# Mutating a minibinder against ribonuclease VapC

The starting design was a 64-residue helical minibinder that laid its first two helices against a largely helical patch of ribonuclease VapC from Streptomycetaceae.

Target sequence: MAAELFLIDKSAHARILRPGMADVWTATLLRGQVSICPPTEAEILYSSRSPEDYVRVKRLLSDAYSWALVPDDGWSQVLQLQRKLSDAGQLRSAGIVDLLVAVTAMHHGLTVLHYDRDFETLAQHSELKTRWLAEPGSIA

Starting binder: NKELREEMLKTFDKYKDILEKNSKISEAFRKALIMYFGNSPEDEIIKALKEVQKMLEEEAKKLQ

Folding the sequences together gives this model.
């Protein structure tokens, strides 16, 4: 019986240790079943407030998550998925980081763990597996 | 610290039913988890975890 493995995005990372969320996700985190990809890590680190904060956050991410690399042809896949969104009139429903997370998750067989409706839109146009961190609308 | 991480996981797995039902104990465990990922001093994490483990052991005896 294979455990479900996740790729966390920024929106879920921001929320996963809140009261209620931590109870649900503690074992999954401690078992190393949650990965982060470089684009998401870079996005999170961009918000750091000092060189010291940058180092502290980088260490936190490496302690909490496994590393999942963007595939070699990831940019080609991003453009293909972006074209599908454009054809459906939904081009602005996913930014570049969201697209990179999606193609990385599909490449590694990971489920995107998120709290951002945009990943549900991406799943409508791909084989992306998604999981809400919590019931939509139930937390801020 | 790999050994501390494994101890936290063993504690969670052993007492998950209690943690799901007892919000006071689950909040104490959550605080220890935040200390661990936030790189608090190791001795402070160990003290917090031992306190949670005592609470869990006492609660488990009441449910027998």
């Amino acid at each position: 019986m294979a455990a479900e493995l996740f790729l966390i995005d920024k929106s879920a990372h921001a929320r996963i240790l809140r009261p209620g969320m931590a109870d649900v996700w503690t074992a999954t985190l401690l078992r190393g079943q949650v990965s982060i990809c470089p684009p998401t890590e870079a996005e999170i680190l961009y918000s750091s407030r000092s060189p010291e904060d940058y180092v502290r956050v980088k260490r936190l991410l490496s302690d909490a998550y496994s590393w999942a690399l963007v595939p070699d042809d990831g940019w080609s896949q991003v453009l293909q998925l972006q074209r599908k969104l454009s054809d459906a009139g939904q081009l602005r429903s996913a930014g570049i980081v969201d697209l990179l997370v999606a193609v990385t998750a599909m490449h590694h067989g990971l489920t995107v763990l998120h709290y951002d409706r945009d990943f549900e839109t991406l799943a409508q146009h791909s084989e992306l597996k998604t999981r809400w961190l919590a019931e939509p609308g139930s937390i801020a | 610290n790999k050994e501390l991480r494994e101890e936290m996981l063993k504690t969670f797995d052993k007492y998950k039913d209690i943690l799901e039902k007892n919000s006071k104990i689950s909040e104490a465990f959550r605080k220890a988890l935040i200390m661990y990922f936030g790189n608090s001093p190791e001795d402070e994490i160990i003290k917090a975890l031992k306190e949670v483990q005592k609470m869990l052991e006492e609660e488990a005896k009441k449910l027998q």

On binder helix 1, Arg5 hydrogen-bonded to the target backbone, Leu9 and Phe12 rested on the target helix bearing Thr26, Ala27 and Leu30, and Asp13 formed a salt bridge with target Arg31. On binder helix 2, Phe29 and Leu33 met the same target helix, Arg30 reached the target loop around Leu17, and Phe37 lay among target Leu17, Leu29, Asp63 and Ala64.

No experiments stand behind these structures or binding outcomes; all are predictions. Each design was made from, and compared with, the best one so far, called the template.

## 1. Phe29 to Leu

Phe29 to Leu in the binder produced much looser predicted binding than the template. The ring had rested against target Thr26, and the mutant could not be placed on the target with confidence. Leucine is also hydrophobic but may have been too small to cover that surface. The mutation was dropped.

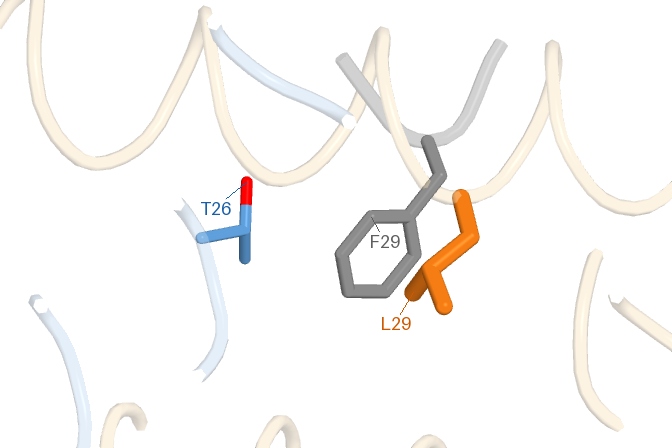
Phe29 to Leu beside target Thr26, with the old side chain in gray, the new one in orange and the target in blue. Here and below, any dashes link polar atoms that lie close in one sampled model; the text follows the consensus of the predictions, so the two can differ.

## 2. Arg5 to Ala, Arg30 to Asn, Leu33 to Asn and Ile34 to Val

Incorporating Arg5 to Ala, Arg30 to Asn, Leu33 to Asn and Ile34 to Val was predicted to reduce affinity sharply. Both arginines had hydrogen-bonded to the target backbone, Leu33 had covered target Thr26 and Leu30, and Ile34 had grazed target Leu17. No reliable complex emerged, and no single mutation could be blamed. The template stood.

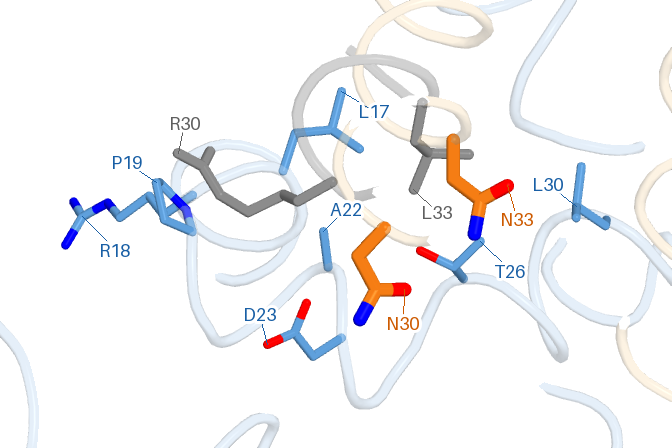
Arg30 to Asn and Leu33 to Asn, near target Leu17, Pro19, Ala22, Thr26 and Leu30.

## 3. Arg30 to Met

Modelling Arg30 to Met suggested far poorer binding, and it was discarded. Arginine had hydrogen-bonded to the backbone of target Leu17 while lying along Pro19 and Ala22. The mutant's position was uncertain, but a long nonpolar chain apparently could not replace arginine with its charged guanidinium tip.

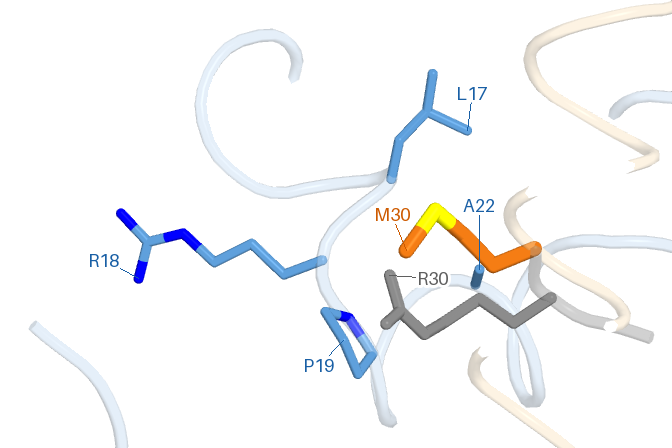
Arg30 to Met beside target Leu17, Arg18, Pro19 and Ala22.

## 4. Phe12 to Met

Following Phe12 to Met, the target was expected to be bound worse than by the template, which was kept. Phenylalanine had covered target Thr26 and Ala27, and the mutant had no dependable placement. A flat ring may suit these small residues better than a flexible chain.

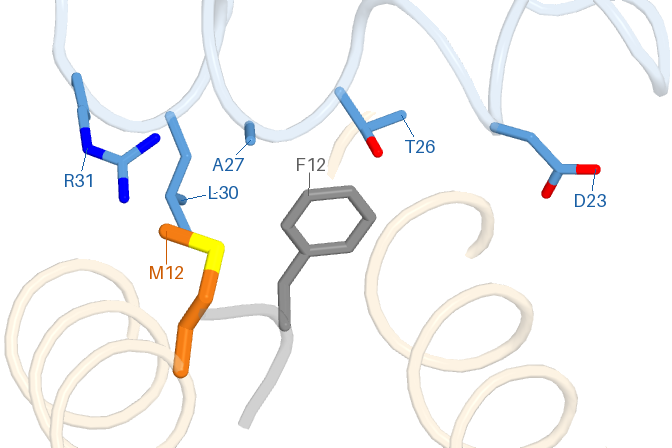
Phe12 to Met facing target Asp23, Thr26, Ala27, Leu30 and Arg31.

## 5. Met8 to Glu

Set against the template, Met8 to Glu came out far worse in the prediction and was rejected. Methionine had only brushed target Leu30, yet the mutant gave no convincing complex. Bringing a carboxylate next to that leucine may have been costly, since charged groups resist losing their surrounding water.

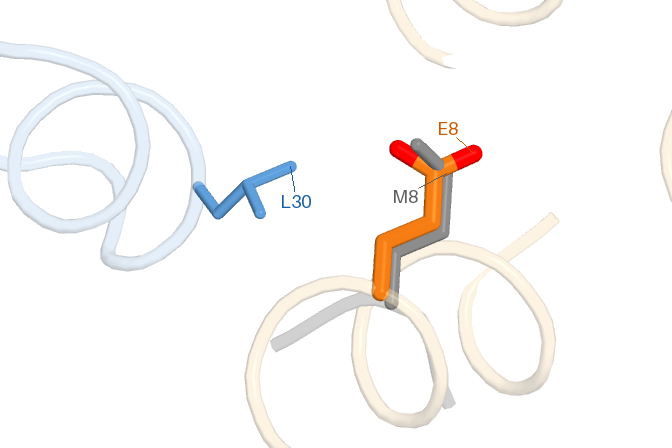
Met8 to Glu near target Leu30.

## 6. Arg5 to Glu

Predicted affinity for the Arg5 to Glu variant fell steeply. Arginine had leaned on target Leu30 and hydrogen-bonded to the backbone of Leu29, Leu30 and Asp63. A glutamate side chain cannot donate hydrogen bonds to backbone carbonyls, which plausibly explains why no clear binding mode remained. Arg5 stayed.

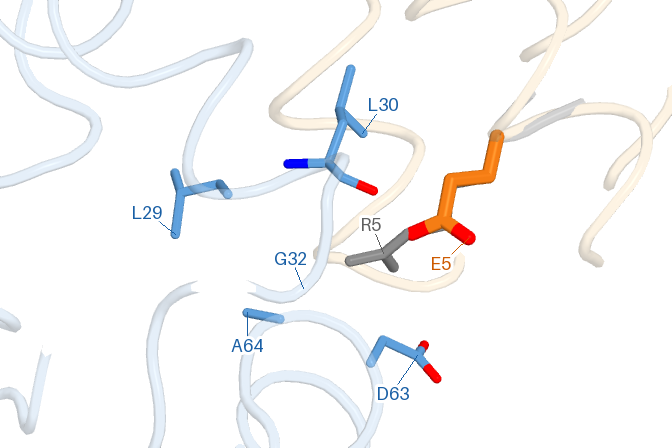
Arg5 to Glu among target Leu29, Leu30, Gly32, Asp63 and Ala64.

## 7. Phe12 to Thr, Ser26 to Thr, Glu27 to Tyr and Phe37 to Leu

Together, Phe12 to Thr, Ser26 to Thr, Glu27 to Tyr and Phe37 to Leu produced much looser modelled binding, and none was kept. Binder Ser26 and Glu27 had merely skimmed target Asp23 and Pro19, respectively, whereas both phenylalanines had been well seated. Losing the rings probably hurt, although the uncertain complex and the grouped mutations left the cause open.

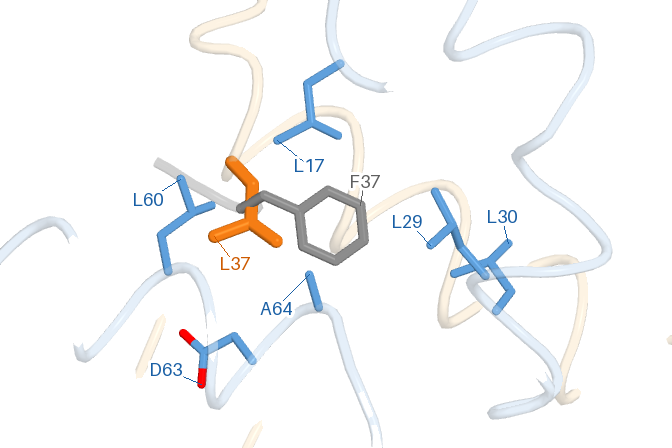
Phe37 to Leu among target Leu17, Leu29, Leu30, Leu60, Asp63 and Ala64.

## 8. Leu9 to Lys

Incorporating Leu9 to Lys greatly reduced computed affinity. Leucine had nestled against target Ala27, Leu30 and Arg31, and the mutant could not be positioned reliably. A positive charge was probably unwelcome on a nonpolar patch bordered by arginine. The template was unchanged.

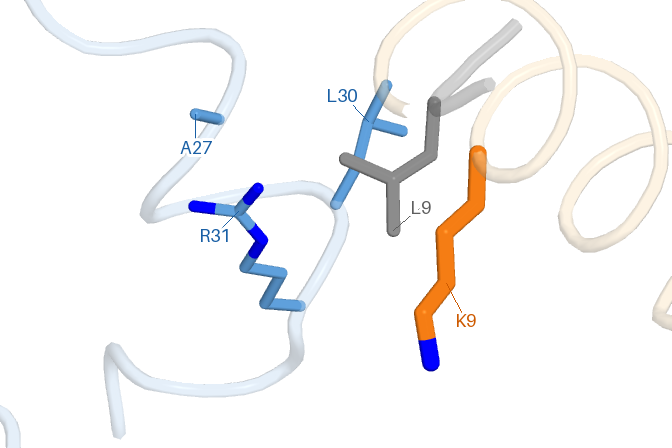
Leu9 to Lys against target Ala27, Leu30 and Arg31.

## 9. Glu27 to Trp

Modelling Glu27 to Trp suggested far poorer binding, so glutamate stayed. It had scarcely reached target Pro19, and the mutant offered no trustworthy complex to inspect. So faint a contact did not explain the loss.

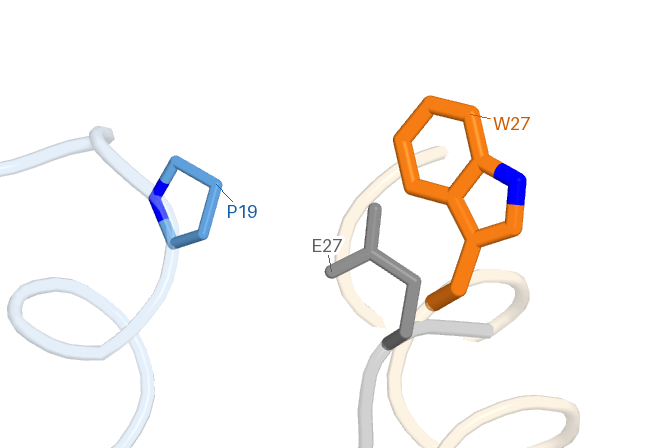
Glu27 to Trp near target Pro19.

## 10. Asp13 to Glu

Following Asp13 to Glu, the target was predicted to be bound far better, and this design became the template. Both acids formed a salt bridge with target Arg31, while binder Phe29 lost its packing against target Thr26 in the new model. Glutamate's extra methylene may have let the charges meet with less strain, though the contacts alone did not account for so large a gain.

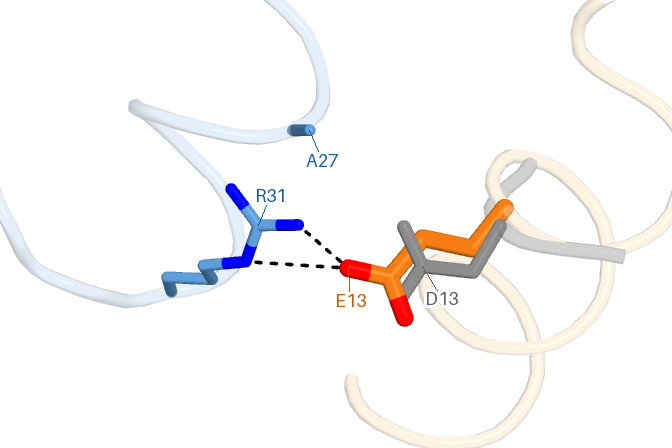
Asp13 to Glu beside target Ala27 and Arg31.

## 11. Phe12 to His, Leu19 to Ile, Asn39 to Gly and Glu42 to Val

Set against the template, the combination of Phe12 to His, Leu19 to Ile, Asn39 to Gly and Glu42 to Val gave better predicted binding. All four were carried forward.

Phe12 had covered target Asp23, Thr26 and Ala27 in the template, whereas His12 sat on Thr26 alone. Ile19 gained a light touch on target Asp23. In a binder loop, Gly39 gave up asparagine's hydrogen bond to target Asp63 and most of its contact with Arg59. Position 42, on helix 3, made no lasting contact either way. Elsewhere, binder Phe37 gained packing against target Leu30. The binder may have settled more comfortably, but no one mutation could be credited.

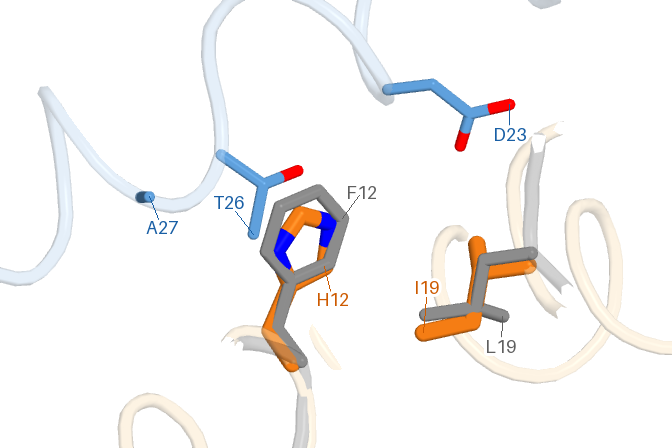
Phe12 to His and Leu19 to Ile near target Asp23, Thr26 and Ala27.

## 12. Leu9 to Met

Predicted affinity for the Leu9 to Met variant dropped sharply, and leucine was retained. Methionine still met target Leu30 and Arg31 but lost the packing against Ala27. Taken with the lysine result, this suggested that the site needed leucine's branched shape as well as its hydrophobicity.

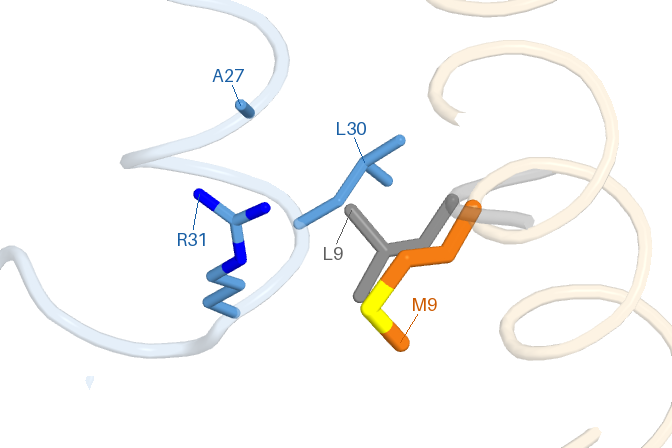
Leu9 to Met against target Ala27, Leu30 and Arg31.

## 13. Glu20 to Met

Glu20 to Met produced tighter predicted binding and joined the template. On helix 1, glutamate had made no persistent contact, while methionine lightly touched target Asp23 and Val24. Removing a negative charge near the aspartate, or offering nonpolar surface to the valine, may have helped.

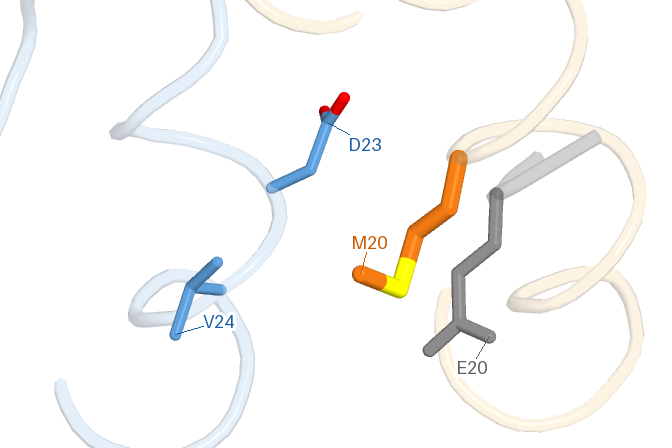
Glu20 to Met near target Asp23 and Val24.

## 14. Arg5 to Thr, Glu13 to Ser, Ile19 to Asn and Phe29 to Tyr

Incorporating Arg5 to Thr, Glu13 to Ser, Ile19 to Asn and Phe29 to Tyr was predicted to reduce affinity severely. No credible complex formed, and the template stood. Threonine and serine were probably too short to preserve Arg5's hydrogen bonds and Glu13's link to target Arg31. The changes at binder positions 19 and 29, beside target Asp23 and Thr26, may also have contributed.

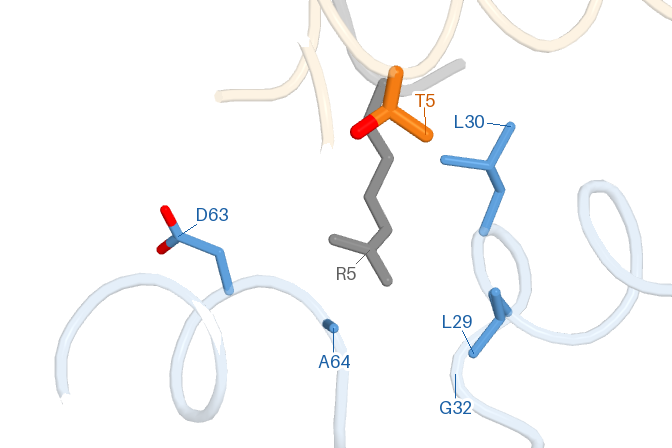
Arg5 to Thr among target Leu29, Leu30, Gly32, Asp63 and Ala64.

## 15. Tyr36 to Leu

Modelling Tyr36 to Leu suggested essentially unchanged binding, so the template kept tyrosine. From helix 2, either side chain only grazed target Leu30 and Asp63, implying that the ring and hydroxyl added little there.

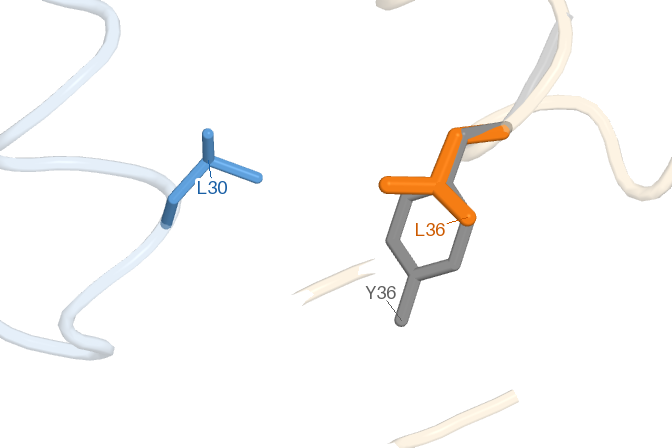
Tyr36 to Leu near target Leu30.

## 16. Lys2 to Arg

Following Lys2 to Arg, the target was expected to be bound about as well as by the template. Neither residue, at the start of helix 1, held a contact with the target, and the charge was conserved. The mutation was not adopted.

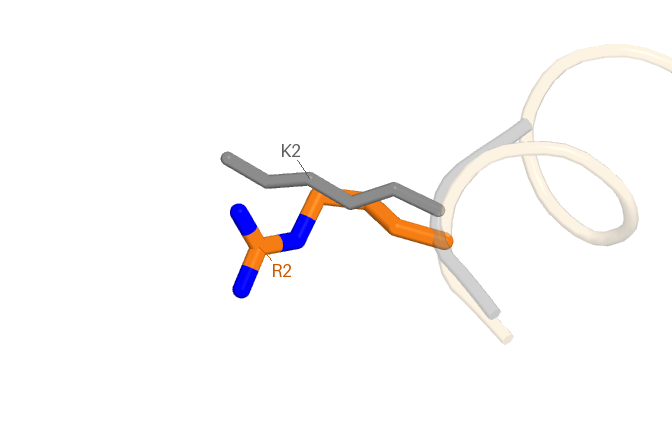
Lys2 to Arg, with no target residue close enough to draw.

## 17. Arg30 to Gln

Set against the template, Arg30 to Gln came out far worse in predicted binding and was dropped. Glutamine preserved both the hydrogen bond to the backbone of target Leu17 and the packing against Pro19 and Ala22, so the contacts did not explain the loss. As with methionine, arginine's charge or reach may have been what was missing.

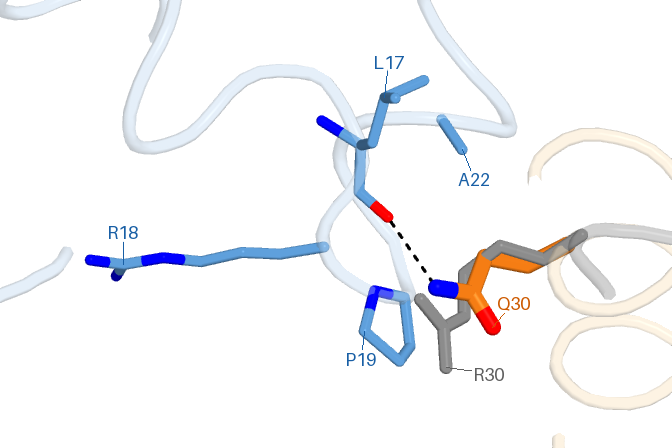
Arg30 to Gln beside target Leu17, Arg18, Pro19 and Ala22.

## The final design and what the target favors

The best was design 13, which carried Phe12 to His, Asp13 to Glu, Leu19 to Ile, Glu20 to Met, Asn39 to Gly and Glu42 to Val. It was predicted to bind far better than the start. In its confidently modelled interface, binder His12 lay against target Asp23 and Thr26, binder Ser26 hydrogen-bonded to that aspartate, and binder Phe29 again rested on that threonine.

Final binder: NKELREEMLKTHEKYKDIIMKNSKISEAFRKALIMYFGGSPVDEIIKALKEVQKMLEEEAKKLQ

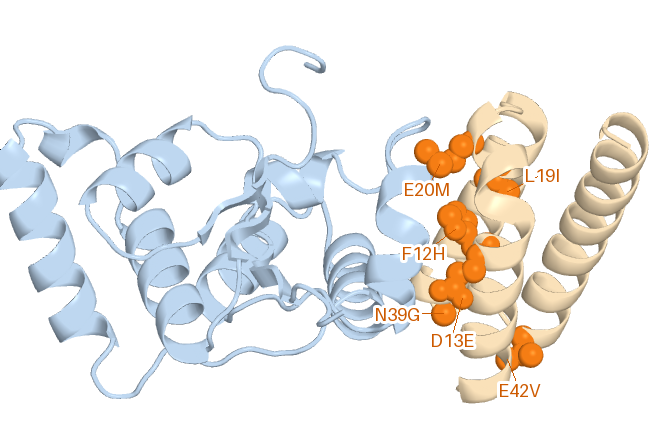
The whole final complex, with the target in pale blue, the binder in pale orange and the side chains that differ from the start as orange spheres.

The predictions favored a hydrophobic binder face over the target helix from Thr26 to Leu30, with a branched leucine at binder position 9 and phenylalanine at 29. Binder Leu33 and Phe37 completed that face, though neither was mutated alone. Position 12 seemed to prefer a ring, with histidine accepted as part of a group. Around this core, the favored polar anchors were arginines at 5 and 30, bonding to the target backbone, and glutamate rather than aspartate at 13, pairing with target Arg31. Methionine was preferred to glutamate at 20, near target Asp23.

Binder positions 2 and 36 each tolerated the substitution tried. The predictions argued against replacing either anchoring arginine, putting glutamate at 8 or lysine at 9 beside target Leu30, placing tryptophan at 27, and assuming that one hydrophobic side chain can stand in for another in the core of the interface.